Researcher: The surface in question is a largely helical patch and neighbouring C-terminal loop on the tail length tape measure protein from Gammaproteobacteria. A nanobody covers it.

The target is: MREYGYSSSQVLDITEAISTGLKLSGANAQESSSVITQFSQALAQGVLRGEEFNAVNESGDRVIRALAAGMGVARKDLKSMADQGQLTIDKVVPALIQPAW

The starting nanobody is: DVQLVESGGGLVQAGGSLRLSCAASGFTYSRGNMYWGRQAPGKGREWVSGISPSGSVPAYASSVKGRFTISRDNAKNTLYLQMNNLKPEDTALYYCAREDPKYYGGSYAPYLHWGQGTQVTVSS

In silico complex, binder last:
């Protein structure tokens, strides 16, 4: 079965939400831009891999916490999942829209 | 300052419909996710639906999927929840919410800034 993808407009939309979360973590404008770039590249590829994960993890504590909460896993497990190519965009995007409620 | 004002609640019979609105001000509305949550008497807060900044990616709790539709009109700074086929279990105080950008202490915990809510009561 084909993986469900997201359009370029949806990628930019989610990237904007991530930027808002970075302001809550205290990230500066440069860190926000780097996180947005790495995350957008991952969304375009359909999977958040270890290198993209590391960049997001370094600059976006809120993003990583929101992702862990939305996926129902520990933060350390996200790293392992990213290294194994298991953080697919069809799982990542919904996790970032549903806050830890 | 951030203001979220919900409206559109009321009393409705089971099977009926309501459309909730949330007027937002005091922040750049198009810059963040927006959410609907609800709280029934004697219960904790429950996430109902969320929507991406432009409105292009909606998400729903399983209990409302297929019956509720979230949308936003960024030109009017307004969030909507169309609720169809309402059930008595949907009776709750409904509130819109966004993540509060002002909190930053020694630890970060996710929490939401929300309005006072609008009451929805579904009679059998």
């Amino acid at each position: 079965m084909r993986e469900y993808g997201y359009s370029s407009s949806q990628v930019l939309d989610i990237t904007e939400a991530i930027s808002t979360g970075l302001k809550l973590s205290g990230a500066n404008a440069q860190e926000s831009s780097s996180v947005i770039t790495q995350f957008s590249q991952a969304l375009a590829q359909g999977v958040l891999r270890g290198e993209e994960f590391n960049a997001v993890n370094e600059s976006g504590d809120r993003v990583i916490r929101a992702l862990a909460a939305g996926m129902g896993v520990a933060r350390k497990d996200l790293k392992s999942m990213a290294d194994q190519g298991q953080l697919t965009i069809d799982k990542v995007v919904p996790a970032l829209i549903q806050p830890a409620w | 300052d951030v203001q979220l004002v919900e409206s559109g609640g009321g009393l409705v019979q089971a099977g009926g419909s309501l459309r909730l609105s949330c007027a937002a001000s005091g922040f750049t509305y198009s810059r963040g996710n927006m959410y609907w949550g609800r709280q029934a008497p004697g219960k904790g807060r429950e996430w109902v639906s969320g929507i991406s900044p432009s409105g292009s990616v909606p998400a729903y709790a399983s209990s409302v999927k297929g019956r509720f539709t979230i949308s936003r009109d960024n030109a009017k700074n307004t969030l909507y929840l169309q609720m169809n086929n309402l059930k008595p279990e949907d009776t709750a105080l409904y509130y819109c919410a966004r993540e509060d950008p002002k909190y930053y202490g020694g630890s970060y915990a996710p929490y939401l800034h929300w309005g006072q809510g609008t009451q929805v009561t579904v009679s059998s």

Modeller: Every structure and binding verdict here is computed, not measured. Numbering is sequential along each chain, without an antibody scheme. Each design modifies the best so far, the incumbent, and is compared with it.

Researcher: Is S56→G + Y108→N in the nanobody likely to harm binding?

Modeller: Yes, likely harmful. In CDR2, S56 hydrogen-bonds to target Q10 and D13, while CDR3's Y108 rests against target R62 and R65. The variant cannot be placed reliably, so blaming those contacts is only an inference.

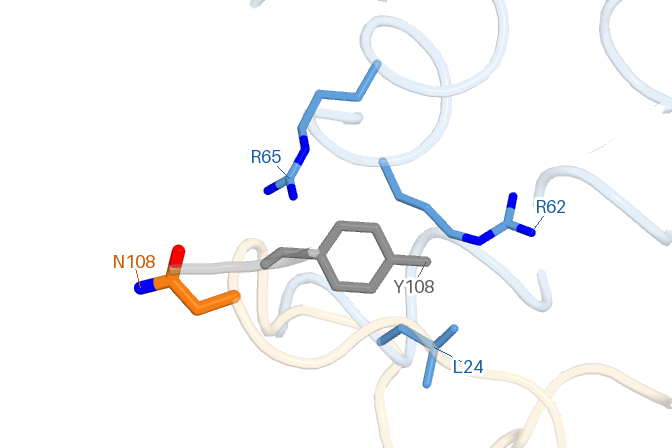
Y108→N overlaid on the earlier pose near target L24, R62 and R65, with the old side chain gray, the new orange and target residues blue. Each close-up shows one of several predicted models, with close polar atoms joined by dashes; the text goes by what most predictions agree on, which may be fewer bonds.

Researcher: With P53→R + V57→I, does the binder become less sticky?

Modeller: No, it is predicted to become stickier, and both CDR2 substitutions carry forward. Arginine gives up proline's contacts with target D13 and A17, stays against E16 and hydrogen-bonds to T20. The larger isoleucine keeps target Q10, I14 and I97 and adds V93. Either the polar reach or the fuller hydrophobic packing could help.

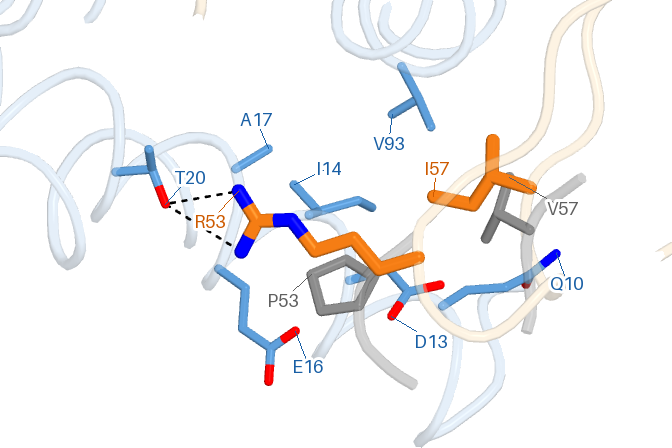
P53→R + V57→I with target Q10, D13, I14, E16, A17, T20 and V93.

Researcher: So if I introduce S107→Y + P110→E, does binding go down?

Modeller: Yes, predicted binding drops. In CDR3, S107 grazes target R65 and P110 lies against target A100. Neither replacement finds a lasting contact, which may explain the loss.

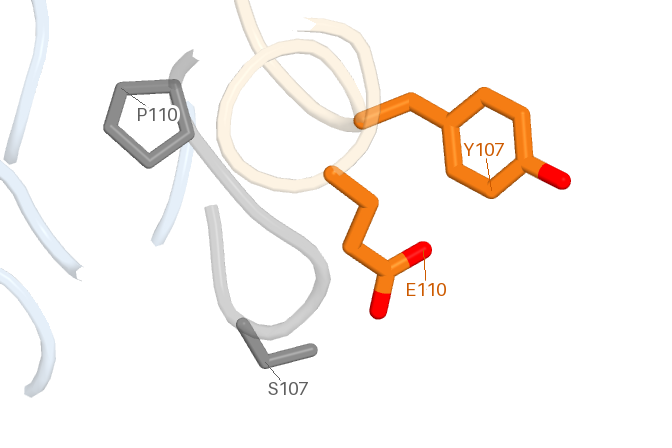
S107→Y + P110→E, with the old binder overlaid on the new pose and no target residue close enough to draw.

Researcher: Suppose someone swaps in S54→R + A109→T. Is that an upgrade?

Modeller: No, a predicted downgrade. Where CDR2's S54 hydrogen-bonds to target D13, arginine forms salt bridges with D13 and E16. Position 109 in CDR3 goes from no stable contact to brushing target L24, but binder Y104 loses contacts with target A17, G21 and R62. That loss may outweigh the charge pairing.

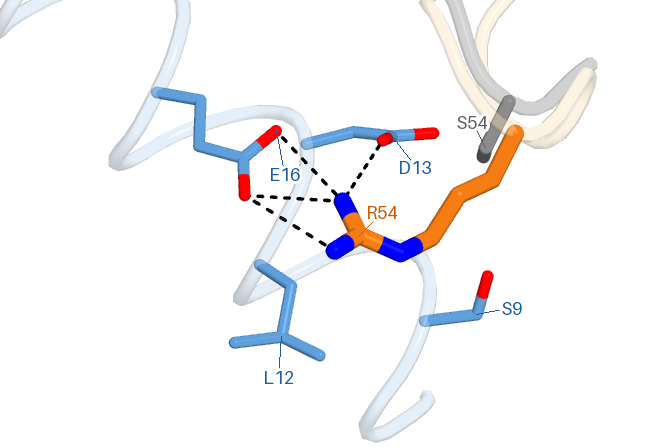
S54→R with target S9, L12, D13 and E16.

Researcher: Is P58→T + S107→Y likely to be harmful?

Modeller: Yes, likely very harmful. CDR2's P58 only skims target P94, as S107 does target R65, and the variant has no dependable pose. Such light contacts don't explain so large a loss.

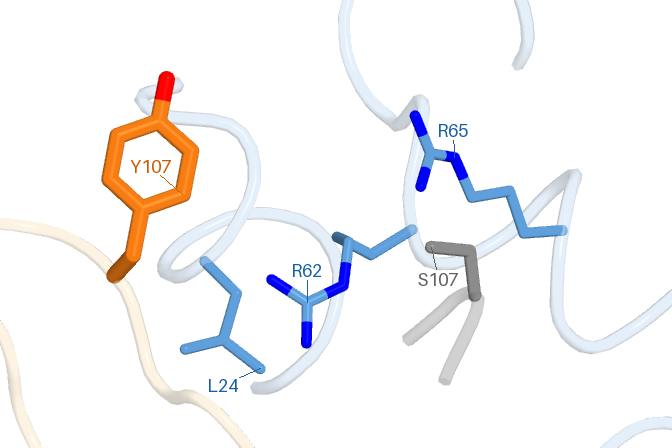
S107→Y overlaid on the earlier pose near target L24, R62 and R65.

Researcher: Does Y103→E + S107→Y make the binder less sticky?

Modeller: Yes, far less sticky in the prediction. CDR3 position 103 loses its backbone hydrogen bond to target R62, and position 107 trades target R65 for L24. Binder Y104 also leaves target A17, G21 and A66, suggesting a poorly seated loop.

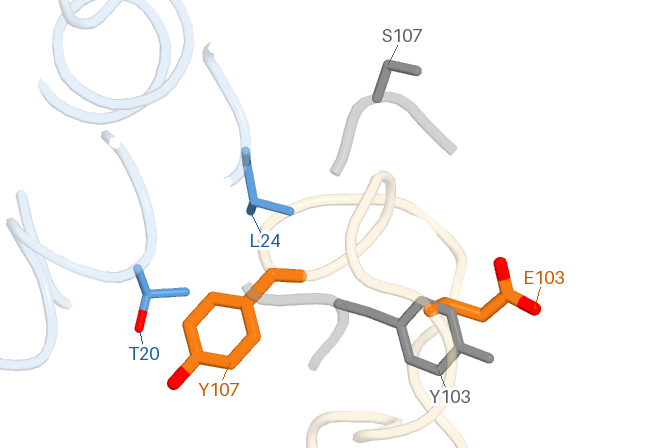
Y103→E + S107→Y near target T20 and L24, with the old binder overlaid on the new pose.

Researcher: If I introduce S54→R + P110→E, does binding go down?

Modeller: No, predicted binding goes up, making this the incumbent. R54 again replaces serine's side-chain hydrogen bond with salt bridges to target D13 and E16, and lies along S9 and L12. E110 gives up proline's contact with target A100. This time binder Y104 keeps its contacts, which may let the charge pairing pay off, though neither substitution is tested alone.

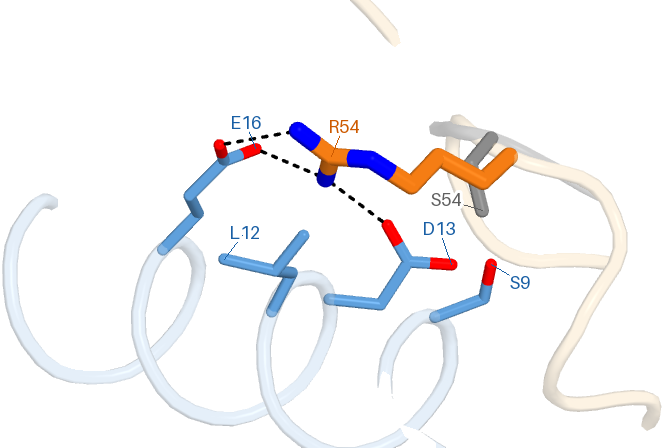
S54→R beside target S9, L12, D13 and E16.

Researcher: Would swapping in G55→A + A59→P be an upgrade?

Modeller: No, a large predicted downgrade, with no reliable pose. G55 brushes target D13, and A59 sits against target P94 and I97. Removing glycine and adding proline both restrict the backbone, possibly distorting CDR2.

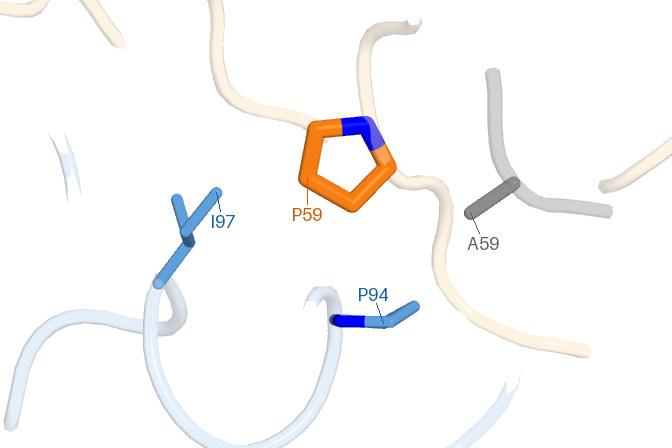
A59→P with target P94 and I97.

Researcher: Is R53→P + R54→T likely to hurt binding?

Modeller: Yes, it likely hurts badly. Both replacements touch target D13, and threonine hydrogen-bonds to it, but the salt bridges to D13 and E16 disappear, along with the bond to T20. This acidic stretch seems to favor positive partners.

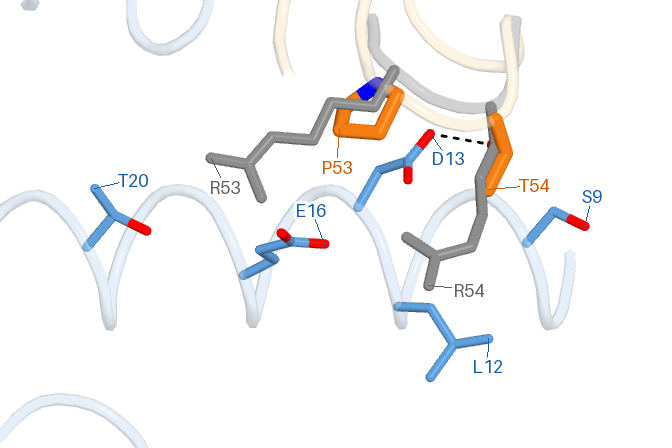
R53→P + R54→T with target S9, L12, D13, E16 and T20.

Researcher: With Y35→R + R54→P, is the binder less sticky?

Modeller: Yes, it is modelled as far less sticky, and its placement is uncertain. CDR1's Y35 hydrogen-bonds to the backbone of target I97 and lies against P99 and W101. Arginine may suit that nonpolar patch poorly, while proline cannot supply R54's salt bridges.

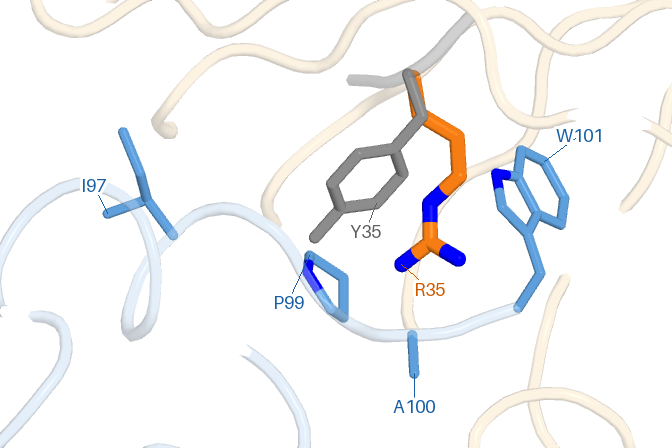
Y35→R with target I97, P99, A100 and W101.

Researcher: So with P58→L + Y104→F, does binding go down?

Modeller: Yes, it is expected to drop. Leucine, like proline, only grazes target P94 and I97. Phenylalanine keeps the ring's packing against target A17, T20, G21 and A66, but lacks the hydroxyl that bonds to L96's backbone. Binder R53 also loses its bond to target T20, so either missing bond could matter.

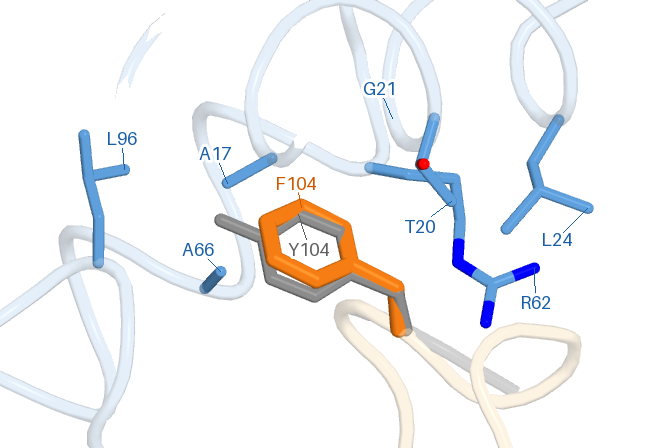
Y104→F with target A17, T20, G21, L24, R62, A66 and L96.

Researcher: Suppose someone swaps in I57→V + Y111→E. An upgrade?

Modeller: No, a computed downgrade. Valine touches the same target residues as isoleucine, and CDR3 position 111, previously unengaged, gains a salt bridge to target R62. The cost may lie elsewhere: binder N33 and Y35 lose their packing on target I97 and W101, respectively.

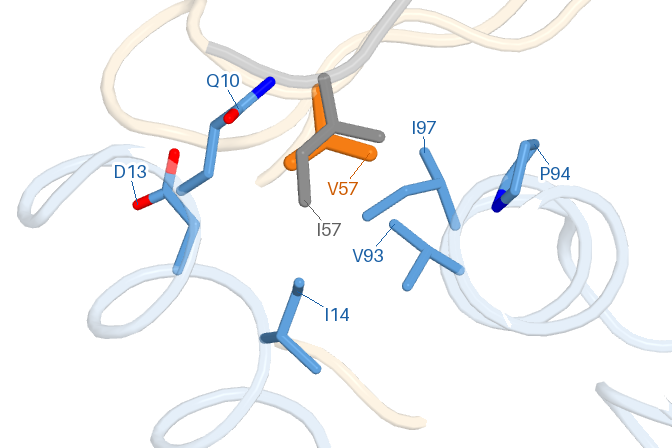
I57→V with target Q10, D13, I14, V93, P94 and I97.

Researcher: Is R53→K + E110→Y likely to be harmful?

Modeller: Yes, likely harmful. Lysine keeps the salt bridge to target E16 but drops the hydrogen bond to T20. Tyrosine reaches target L24, whereas glutamate has no regular partner. Charge alone may not replace arginine, although the whole pose shifts, obscuring the cause.

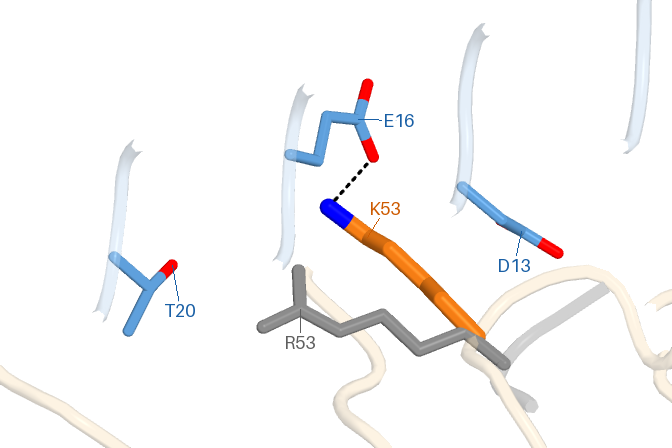
R53→K with target D13, E16 and T20.

Researcher: Does Y104→E + G105→W leave the binder less sticky?

Modeller: Yes, less sticky by prediction. Tyrosine's packing and hydrogen bonds give way to a glancing contact with target L24. Tryptophan, despite replacing a tiny, lightly engaged glycine, merely brushes target L24 and R62. CDR3 appears to lose its anchor.

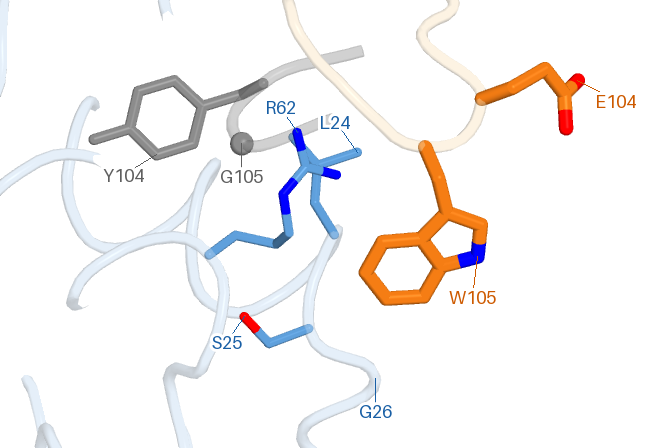
Y104→E + G105→W near target L24, S25, G26 and R62, with the old binder overlaid on the new pose.

Researcher: If I introduce S52→N + R54→H, does binding fall?

Modeller: Yes, predicted binding falls sharply, leaving no trustworthy pose. CDR2's S52 hydrogen-bonds to target D13, where asparagine might be crowded. Histidine, shorter and mostly neutral, is unlikely to reproduce R54's salt bridges.

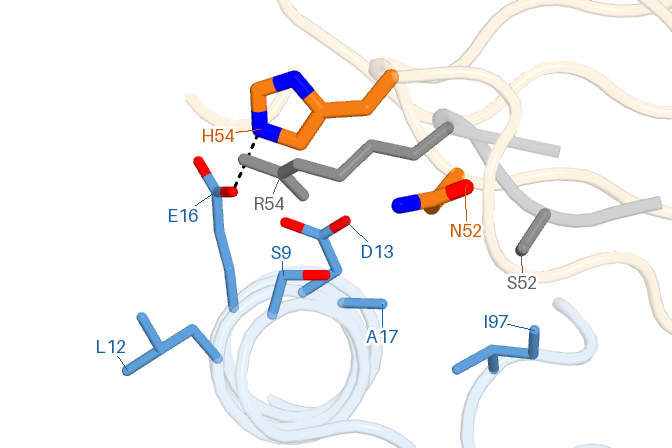
S52→N + R54→H with target S9, L12, D13, E16, A17 and I97.

Researcher: Would N33→M + Y35→L be an upgrade?

Modeller: No, a steep predicted downgrade. In CDR1, methionine keeps asparagine's contact with target I97 and adds T20. Leucine retains target W101 but loses P99 and the bond to I97's backbone. Tyrosine's ring and hydroxyl may both matter, though methionine could share the blame.

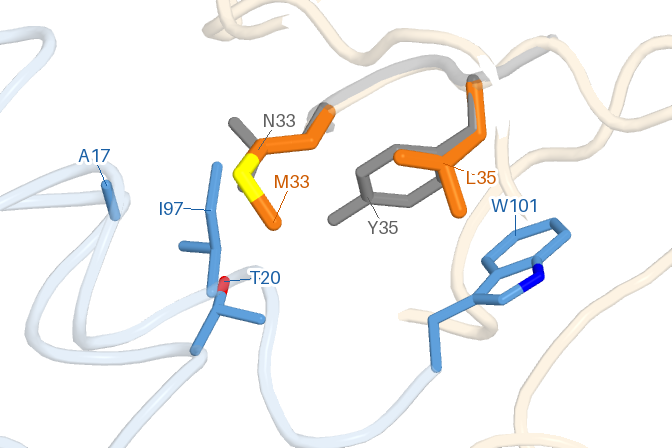
N33→M + Y35→L near target A17, T20, I97 and W101, with the old binder overlaid on the new pose.

Researcher: Is R54→N + Y104→F likely to harm binding?

Modeller: Yes, likely severely. Asparagine stays against target D13 but cannot form salt bridges. Phenylalanine still packs between the target's helices, without tyrosine's hydrogen bonds to R62 and L96. Both sites lose polar interactions, and either could contribute.

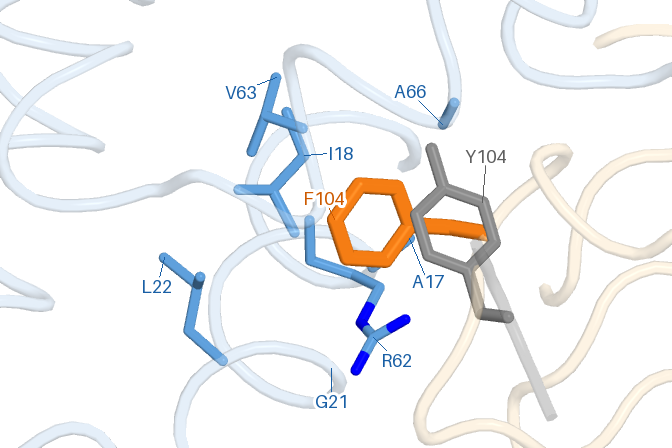
Y104→F with target A17, I18, G21, L22, R62, V63 and A66.

Researcher: With S52→T + Y108→F, does the binder become less sticky?

Modeller: Yes, much less sticky in the model. Threonine keeps the bond to target D13 and adds contact with I97, while the ring at 108 moves from target P99 and A100 to R62. The pose shifts, and binder Y35 and R53 lose their hydrogen bonds to target I97 and T20. Even conservative substitutions can apparently unsettle this fit.

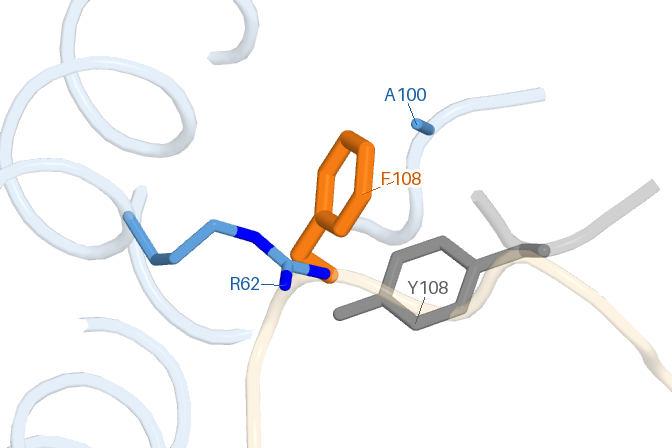
Y108→F near target R62 and A100, with the old binder overlaid on the new pose.

Researcher: Which design is best overall?

Modeller: The one carrying P53→R + S54→R + V57→I + P110→E. Its predicted binding is far better than the starting design's, with moderate confidence in the interface.

Its sequence is: DVQLVESGGGLVQAGGSLRLSCAASGFTYSRGNMYWGRQAPGKGREWVSGISRRGSIPAYASSVKGRFTISRDNAKNTLYLQMNNLKPEDTALYYCAREDPKYYGGSYAEYLHWGQGTQVTVSS

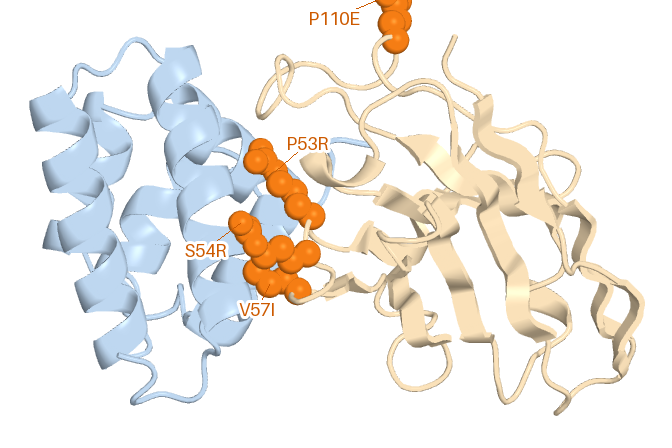
The final complex, with the target pale blue, the binder pale orange and side chains that differ from the start as orange spheres.

Researcher: What does this target want from a binder?

Modeller: Since the substitutions come in pairs, individual preferences are inferred. In CDR2, the predictions favor arginines at 53 and 54 facing the target's acidic D13 and E16, small hydroxyl side chains at 52 and 56 for target D13, and isoleucine at 57 against target I14, V93 and I97.

They also favor tyrosines at binder positions 35 and 104, each combining ring packing with a hydrogen bond to the target's backbone. Framework W47, Y95 and W114 surround target W101, though their importance is untested.

The predictions argue against removing the arginines' charge, restricting the CDR2 backbone around 55 and 59, or putting tyrosine at 107. They also discourage gaining a new contact, even a salt bridge, at the cost of dislodging binder Y35 or Y104.